The starting design is a 94-residue minibinder that rests its first and third helices against its target, an HMA domain-containing protein. Everything said here about structure and binding comes from computational predictions, not from measurements.

Target sequence: MGEIRYSVPDISCGHCVQAIGGEVGRVPGVSAVDVDVDTRTVTVRGEGLDDAALRAAIDEAGYEIAG

Starting binder sequence: SRAEQLRLVEIFRVEMLKVMKEIRHNPLSAEQIVSILDRFHNLVMFLLSEANSETREILRYKYSRMQENVLILLEGSEAYEPVAAFFKRTAKQQ

Co-folded model of the target and the binder:
């Protein structure tokens, strides 16, 4: 079971939880997506996590990852 | 070429992110949001015209995901229905 965290500074409201959760949850291997509005962090848990695919999913939700 | 096809997808990505940020960060009327989305739609039609069949499938998928995520962003606002109608209207052009 792996875990990857992303800083997403534009997270500011509850709509992002549904959008990011939906897109990231479609990536193969993902078992859980936690979007923390207070810390502006997306935490992804799963098996065989593909960093490039996860970053692309967050982009598709309309959000940029810091650095 | 393959490099040119990848560039079309990158153009889509960059412009889509700009649109999402603009809608998210600005107090826009429904008419203003539809205007922004109309300009983006015209860009997408151009990108599709330059794309090979594989790239067109990719762009169509990404565009459908973008449209859904715009509607998620607009849930509960007065812009939701005008934007949903706009997306339905333009679906006939794809």
């Amino acid at each position: 079971m792996g875990e990857i965290r992303y800083s997403v500074p534009d997270i500011s409201c509850g709509h992002c939880v549904q959008a990011i959760g939906g897109e990231v949850g479609r990536v193969p291997g993902v078992s859980a997506v936690d979007v923390d509005v207070d810390t502006r962090t997306v935490t992804v848990r799963g098996e065989g996590l593909d960093d490039a695919a996860l970053r692309a999913a967050i982009d598709e939700a309309g959000y940029e990852i810091a650095g | 070429s393959r490099a040119e096809q990848l560039r079309l997808v990158e153009i889509f990505r960059v412009e889509m992110l700009k649109v999402m940020k603009e809608i998210r960060h600005n107090p826009l009327s429904a008419e203003q949001i539809v205007s922004i989305l109309d300009r983006f739609h015209n860009l997408v039609m151009f990108l599709l015209s330059e794309a090979n069949s594989e790239t067109r499938e990719i762009l169509r998928y990404k565009y459908s995901r973008m449209q859904e995520n715009v509607l998620i962003l607009l849930e509960g606002s007065e812009a939701y229905e005008p934007v949903a109608a706009f997306f339905k209207r333009t679906a006939k052009q794809q």

The binder faces a surface rich in acidic side chains. From helix 1, its Arg13, Lys21 and Arg24 form salt bridges with the target's Asp59, Glu64 and Asp10, respectively, while its Leu17 and Met20 lie against the target loop around Gly62. From helix 3, its Lys62 pairs with target Glu60, and its Arg65 and Asn69 both reach target Glu23. Farther along, binder Ile72 and Leu73 meet the target helix carrying His15, Gln18 and Ala19.

Each mutation is made in the current lead, the best binder so far, which at first is the starting design.

The predicted outcome of Glu75 to His is no real change in binding. The glutamate sits in a binder loop and only grazes target His15 and Gln18, and the histidine just brushes His15. Neither side chain seems to contribute much, and the mutation is not kept.

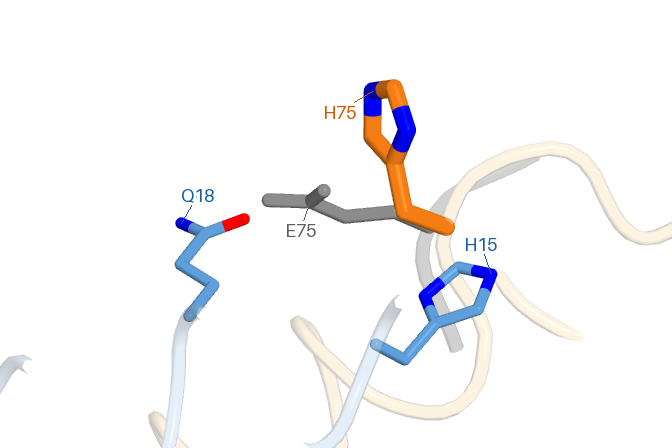
Glu75 to His near target His15 and Gln18, with the old side chain in gray, the new one in orange and target residues in blue. Only one of the repeated predictions is pictured each time, with dashes for its possible hydrogen bonds; some don't hold up in repeat predictions, and the text doesn't count them.

For Arg65 to Tyr, the computed change in binding is a large decrease. On helix 3, the arginine forms a salt bridge with target Glu23, despite lying near the target's positive Arg26. With tyrosine, the binder cannot be placed reliably, perhaps because a bulky, neutral ring is no substitute for that charge pair.

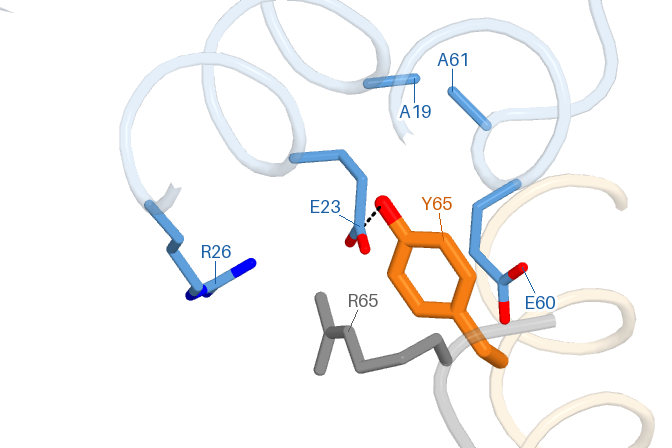
Arg65 to Tyr, with target Ala19, Glu23, Arg26, Glu60 and Ala61.

Changing Leu48 to Ile is expected to leave an about equally good binder. This position is on helix 2, where neither side chain keeps up any contact with the target. Binder Ile72 picks up packing against target His15, to no clear benefit, so the current lead stands.

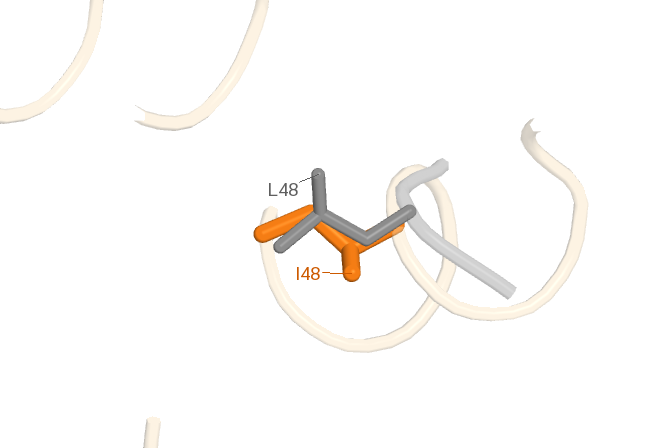
Leu48 to Ile, with no target residue near enough to draw.

The modeled complex suggests that Leu17 to Lys loosens binding relative to the current lead. The leucine on helix 1 rests against target Gly62 and Glu64. Lysine keeps those contacts and adds salt bridges to target Asp59 and Glu64, and binder Ile72 gains a backbone hydrogen bond to target His15. However, binder Lys21 loses its own bridge to Glu64, binder Asn69 comes away from target Ala61, and binder Leu73 loses its backbone hydrogen bond to His15. The new charge may be competing for a partner that is already taken.

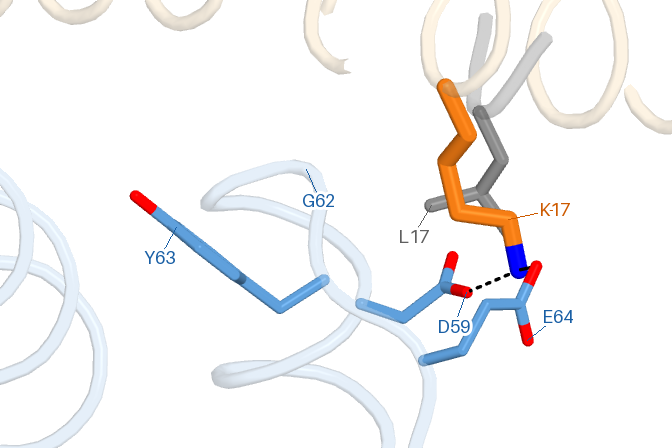
Leu17 to Lys, with target Asp59, Gly62, Tyr63 and Glu64.

With Arg24 to Val, the predicted interaction loses a great deal of strength. This helix 1 arginine pairs with target Asp10, donates a hydrogen bond to the backbone of target Gly62 and leans on target Tyr63. The valine design yields no trustworthy complex, probably because a short hydrocarbon has neither the reach nor the polar groups for those jobs.

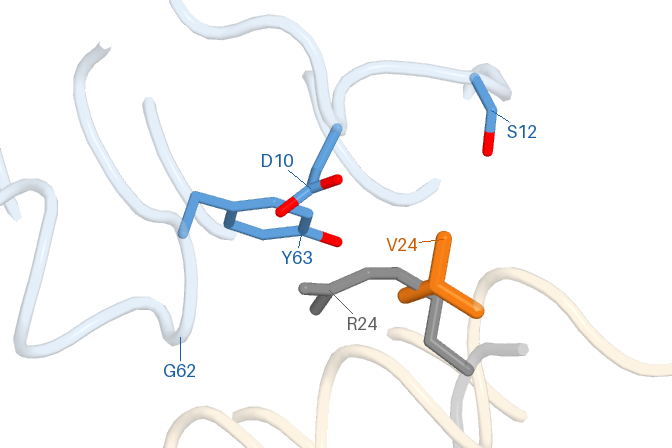
Arg24 to Val, with target Asp10, Ser12, Gly62 and Tyr63.

The mutation Arg65 to Ser modifies helix 3, and the binder's predicted affinity falls. Serine is uncharged and likely too short to replace the salt bridge to target Glu23. The binder's placement is uncertain, so its new contacts cannot be read.

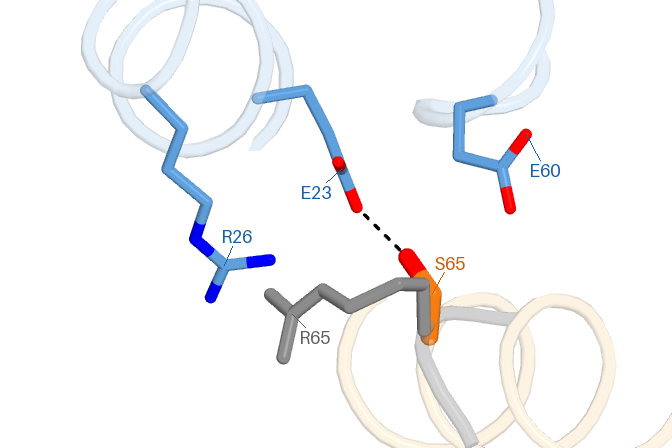
Arg65 to Ser, with target Glu23, Arg26 and Glu60.

The outcome of Asn69 to Ser is a large loss of predicted binding. From helix 3, the asparagine hydrogen bonds to target Glu23 and the backbone of target Glu60 while sitting against target Ala61. No dependable arrangement emerges with serine, whose lone hydroxyl presumably cannot span the partners that the longer amide links.

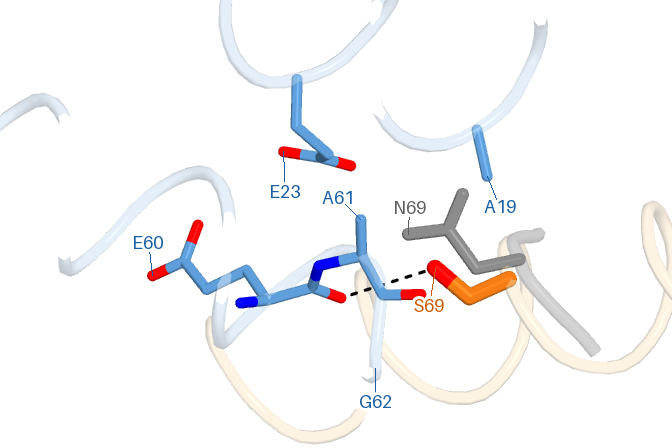
Asn69 to Ser, with target Ala19, Glu23, Glu60, Ala61 and Gly62.

For Arg65 to Glu, the modeled change in binding is a steep decrease. A negative charge might seem a good match for target Arg26, but it gives up the salt bridge to target Glu23 and would sit near both that residue and target Glu60. Repulsion is a plausible cause, though the complex is too uncertain to show it.

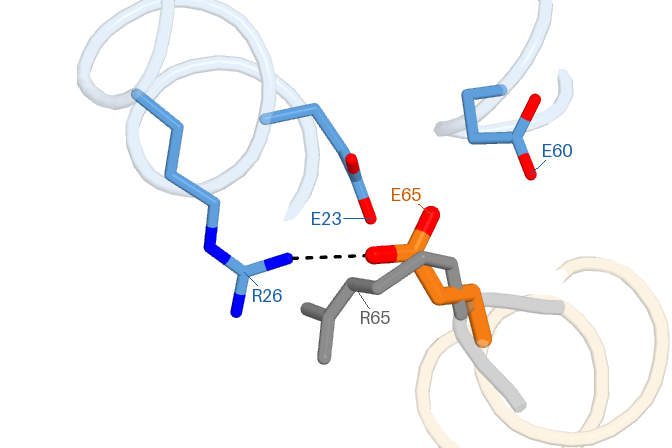
Arg65 to Glu, with target Glu23, Arg26 and Glu60.

Changing Arg65 to Lys is predicted to leave a weaker binder. Lysine keeps the bridge to target Glu23, remains near target Arg26 and adds packing against target Glu60, while binder Leu17 loses touch with target Glu64. Positive charge alone is apparently not enough. Arginine's longer reach and broad hydrogen-bonding tip may be why it does better than tyrosine, serine, glutamate and lysine alike.

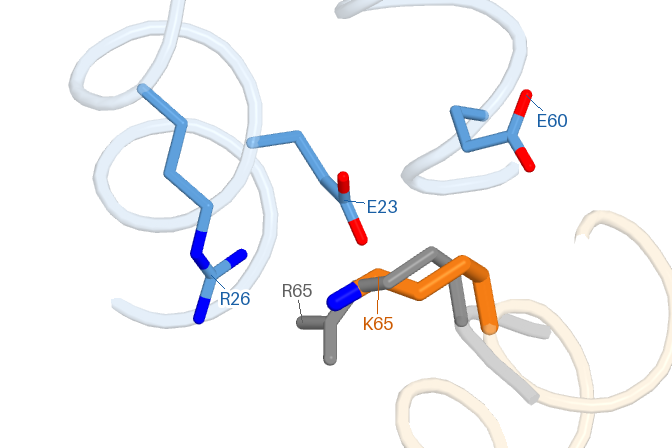
Arg65 to Lys, with target Glu23, Arg26 and Glu60.

The modeled complex suggests that Tyr61 to Asn does not appreciably change binding. The helix 3 tyrosine only skims target Arg26, and asparagine makes no lasting contact, so the ring seems dispensable. The starting design remains the current lead.

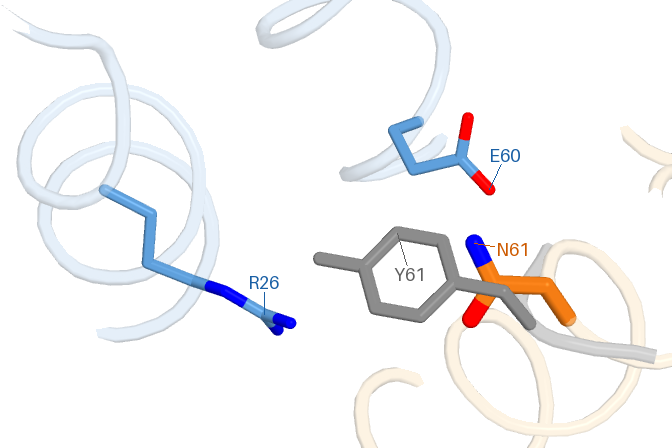
Tyr61 to Asn, with target Arg26 and Glu60.

With Met20 to Thr, the computed interaction keeps about the strength of the current lead. Both side chains reach from helix 1 to lie against target Gly62, and threonine adds a hydrogen bond to that residue's backbone. The bond may only repay the cost of taking a hydroxyl out of water. The mutation is not carried forward.

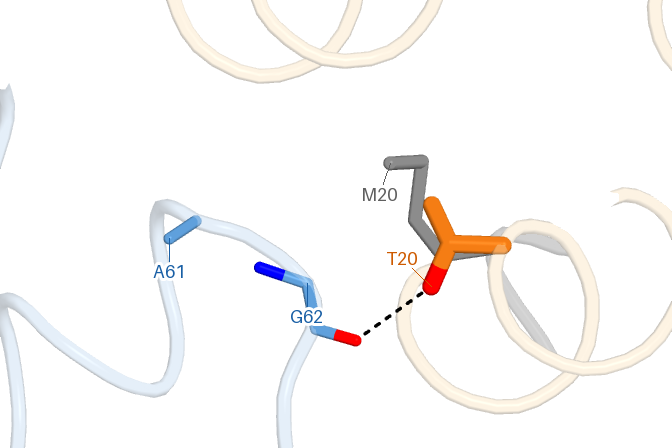
Met20 to Thr, with target Ala61 and Gly62.

The mutation Lys21 to Asp modifies helix 1, and predicted affinity falls sharply. The lysine lies along target Glu64 and forms a salt bridge with it. Aspartate would set one negative charge against another, which may be why this design has no well-defined position on the target.

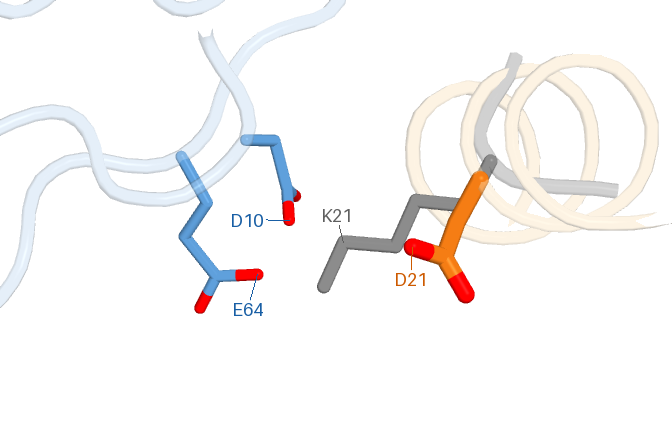
Lys21 to Asp, with target Asp10 and Glu64.

The predicted outcome of Met20 to Phe is a gain in binding. Like methionine, phenylalanine rests against target Gly62, so the contacts alone do not explain the difference. Glycine leaves the backbone exposed, and a flat ring may cover it better than methionine or threonine does. This design becomes the current lead.

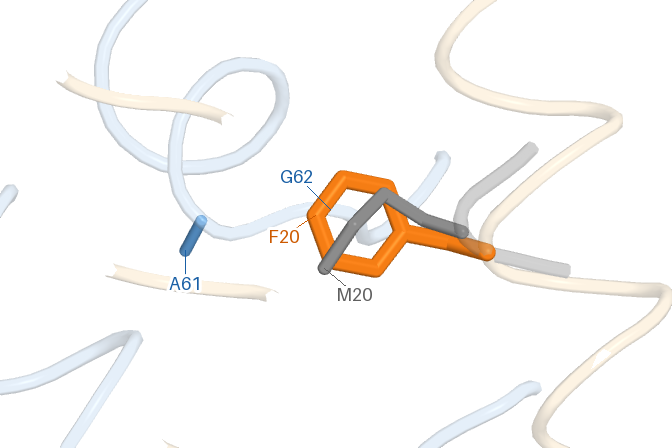
Met20 to Phe, with target Ala61 and Gly62.

For Leu48 to Ile, now made alongside Phe20, the computed change in binding is essentially none. Once again, neither side chain at this helix 2 position holds on to the target, and leucine stays.

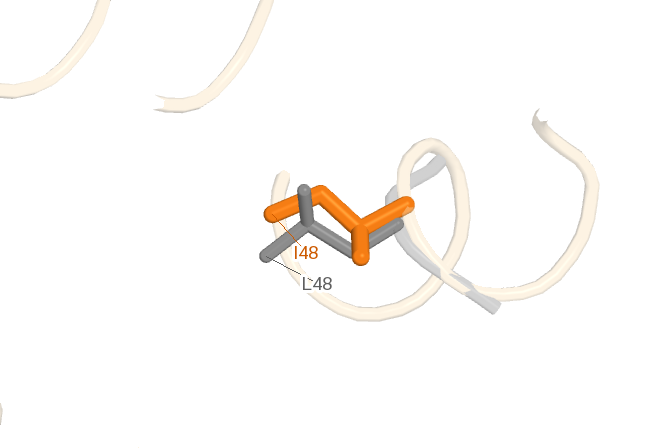
Leu48 to Ile, with no target residue within drawing range.

Changing Met16 to Lys is predicted to make a much stronger binder. The helix 1 methionine hardly reaches target Asp59 and Glu60, whereas lysine lies against Asp59, forms a salt bridge with it and hydrogen bonds to its backbone. Elsewhere, binder Arg65 settles against target Glu60 and binder Glu75 gains a backbone hydrogen bond to target His15, though binder Leu17 leaves target Glu64. Unlike lysine at position 17, this one costs no existing salt bridge, which may explain the contrast. Lys16 joins Phe20 in the current lead.

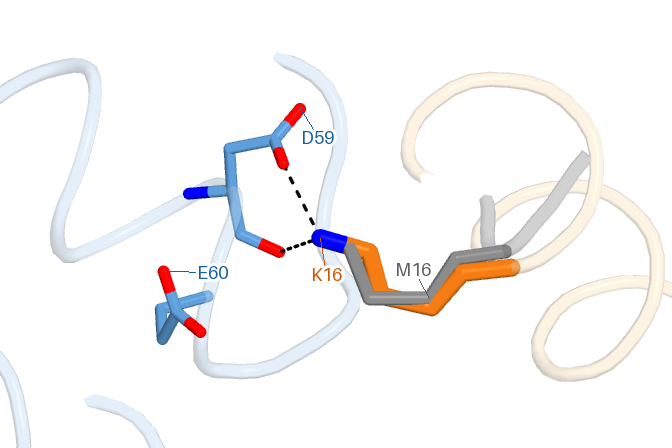
Met16 to Lys, with target Asp59 and Glu60.

The modeled complex suggests that Arg13 to Met loosens binding against this new lead. The helix 1 arginine both packs and forms a salt bridge with target Asp59, which methionine scarcely contacts. Binder Leu17 regains target Glu64, but binder Lys21 and Arg65 lose their packing against target Glu64 and Glu60, respectively. Asp59 seems better served by two positive partners than by binder Lys16 alone, and Arg13 stays.

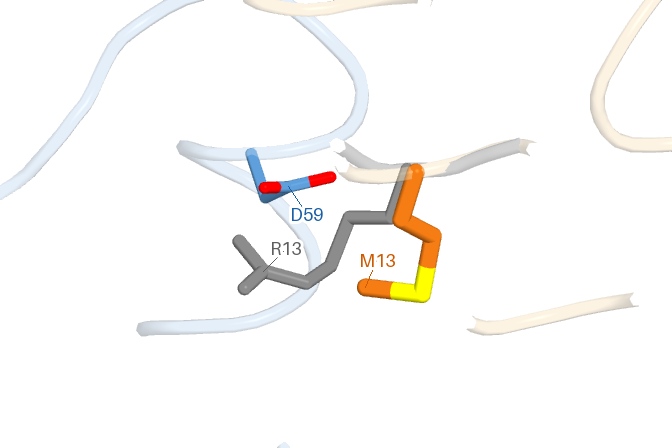
Arg13 to Met, with target Asp59.

The best design overall carries Met20 to Phe and Met16 to Lys. It is predicted to bind far better than the starting design, and its interface is modeled with confidence.

Final binder sequence: SRAEQLRLVEIFRVEKLKVFKEIRHNPLSAEQIVSILDRFHNLVMFLLSEANSETREILRYKYSRMQENVLILLEGSEAYEPVAAFFKRTAKQQ

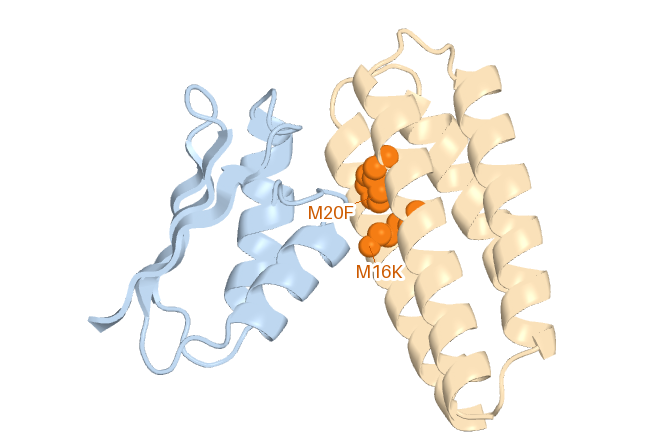
The whole final complex, with the target in pale blue, the binder in pale orange and the mutated side chains, Lys16 and Phe20, as orange spheres.

Against this target, the predictions favor long, positive side chains placed to meet its acidic residues. On binder helix 1, that means Arg13 and Lys16 at target Asp59, Lys21 at target Glu64 and Arg24 at target Asp10. Between them, the target's Gly62 loop is best covered by nonpolar groups, with leucine at binder position 17 and phenylalanine at 20. On helix 3, the predictions favor arginine specifically at 65 for target Glu23, and asparagine at 69 to link Glu23 with the target's Glu60 backbone. Binder Lys62, Ile72 and Leu73 also make contacts, though no mutation here tests them.

The predictions argue against acidic residues at binder positions 21 and 65, short replacements at 24 and 69, and neutral ones at 13 and 65. They also warn against adding a positive charge where it may take a neighbor's partner, as at 17. The swaps at 48, 61 and 75, whose side chains have little or no contact with the target, leave predicted binding about where it is.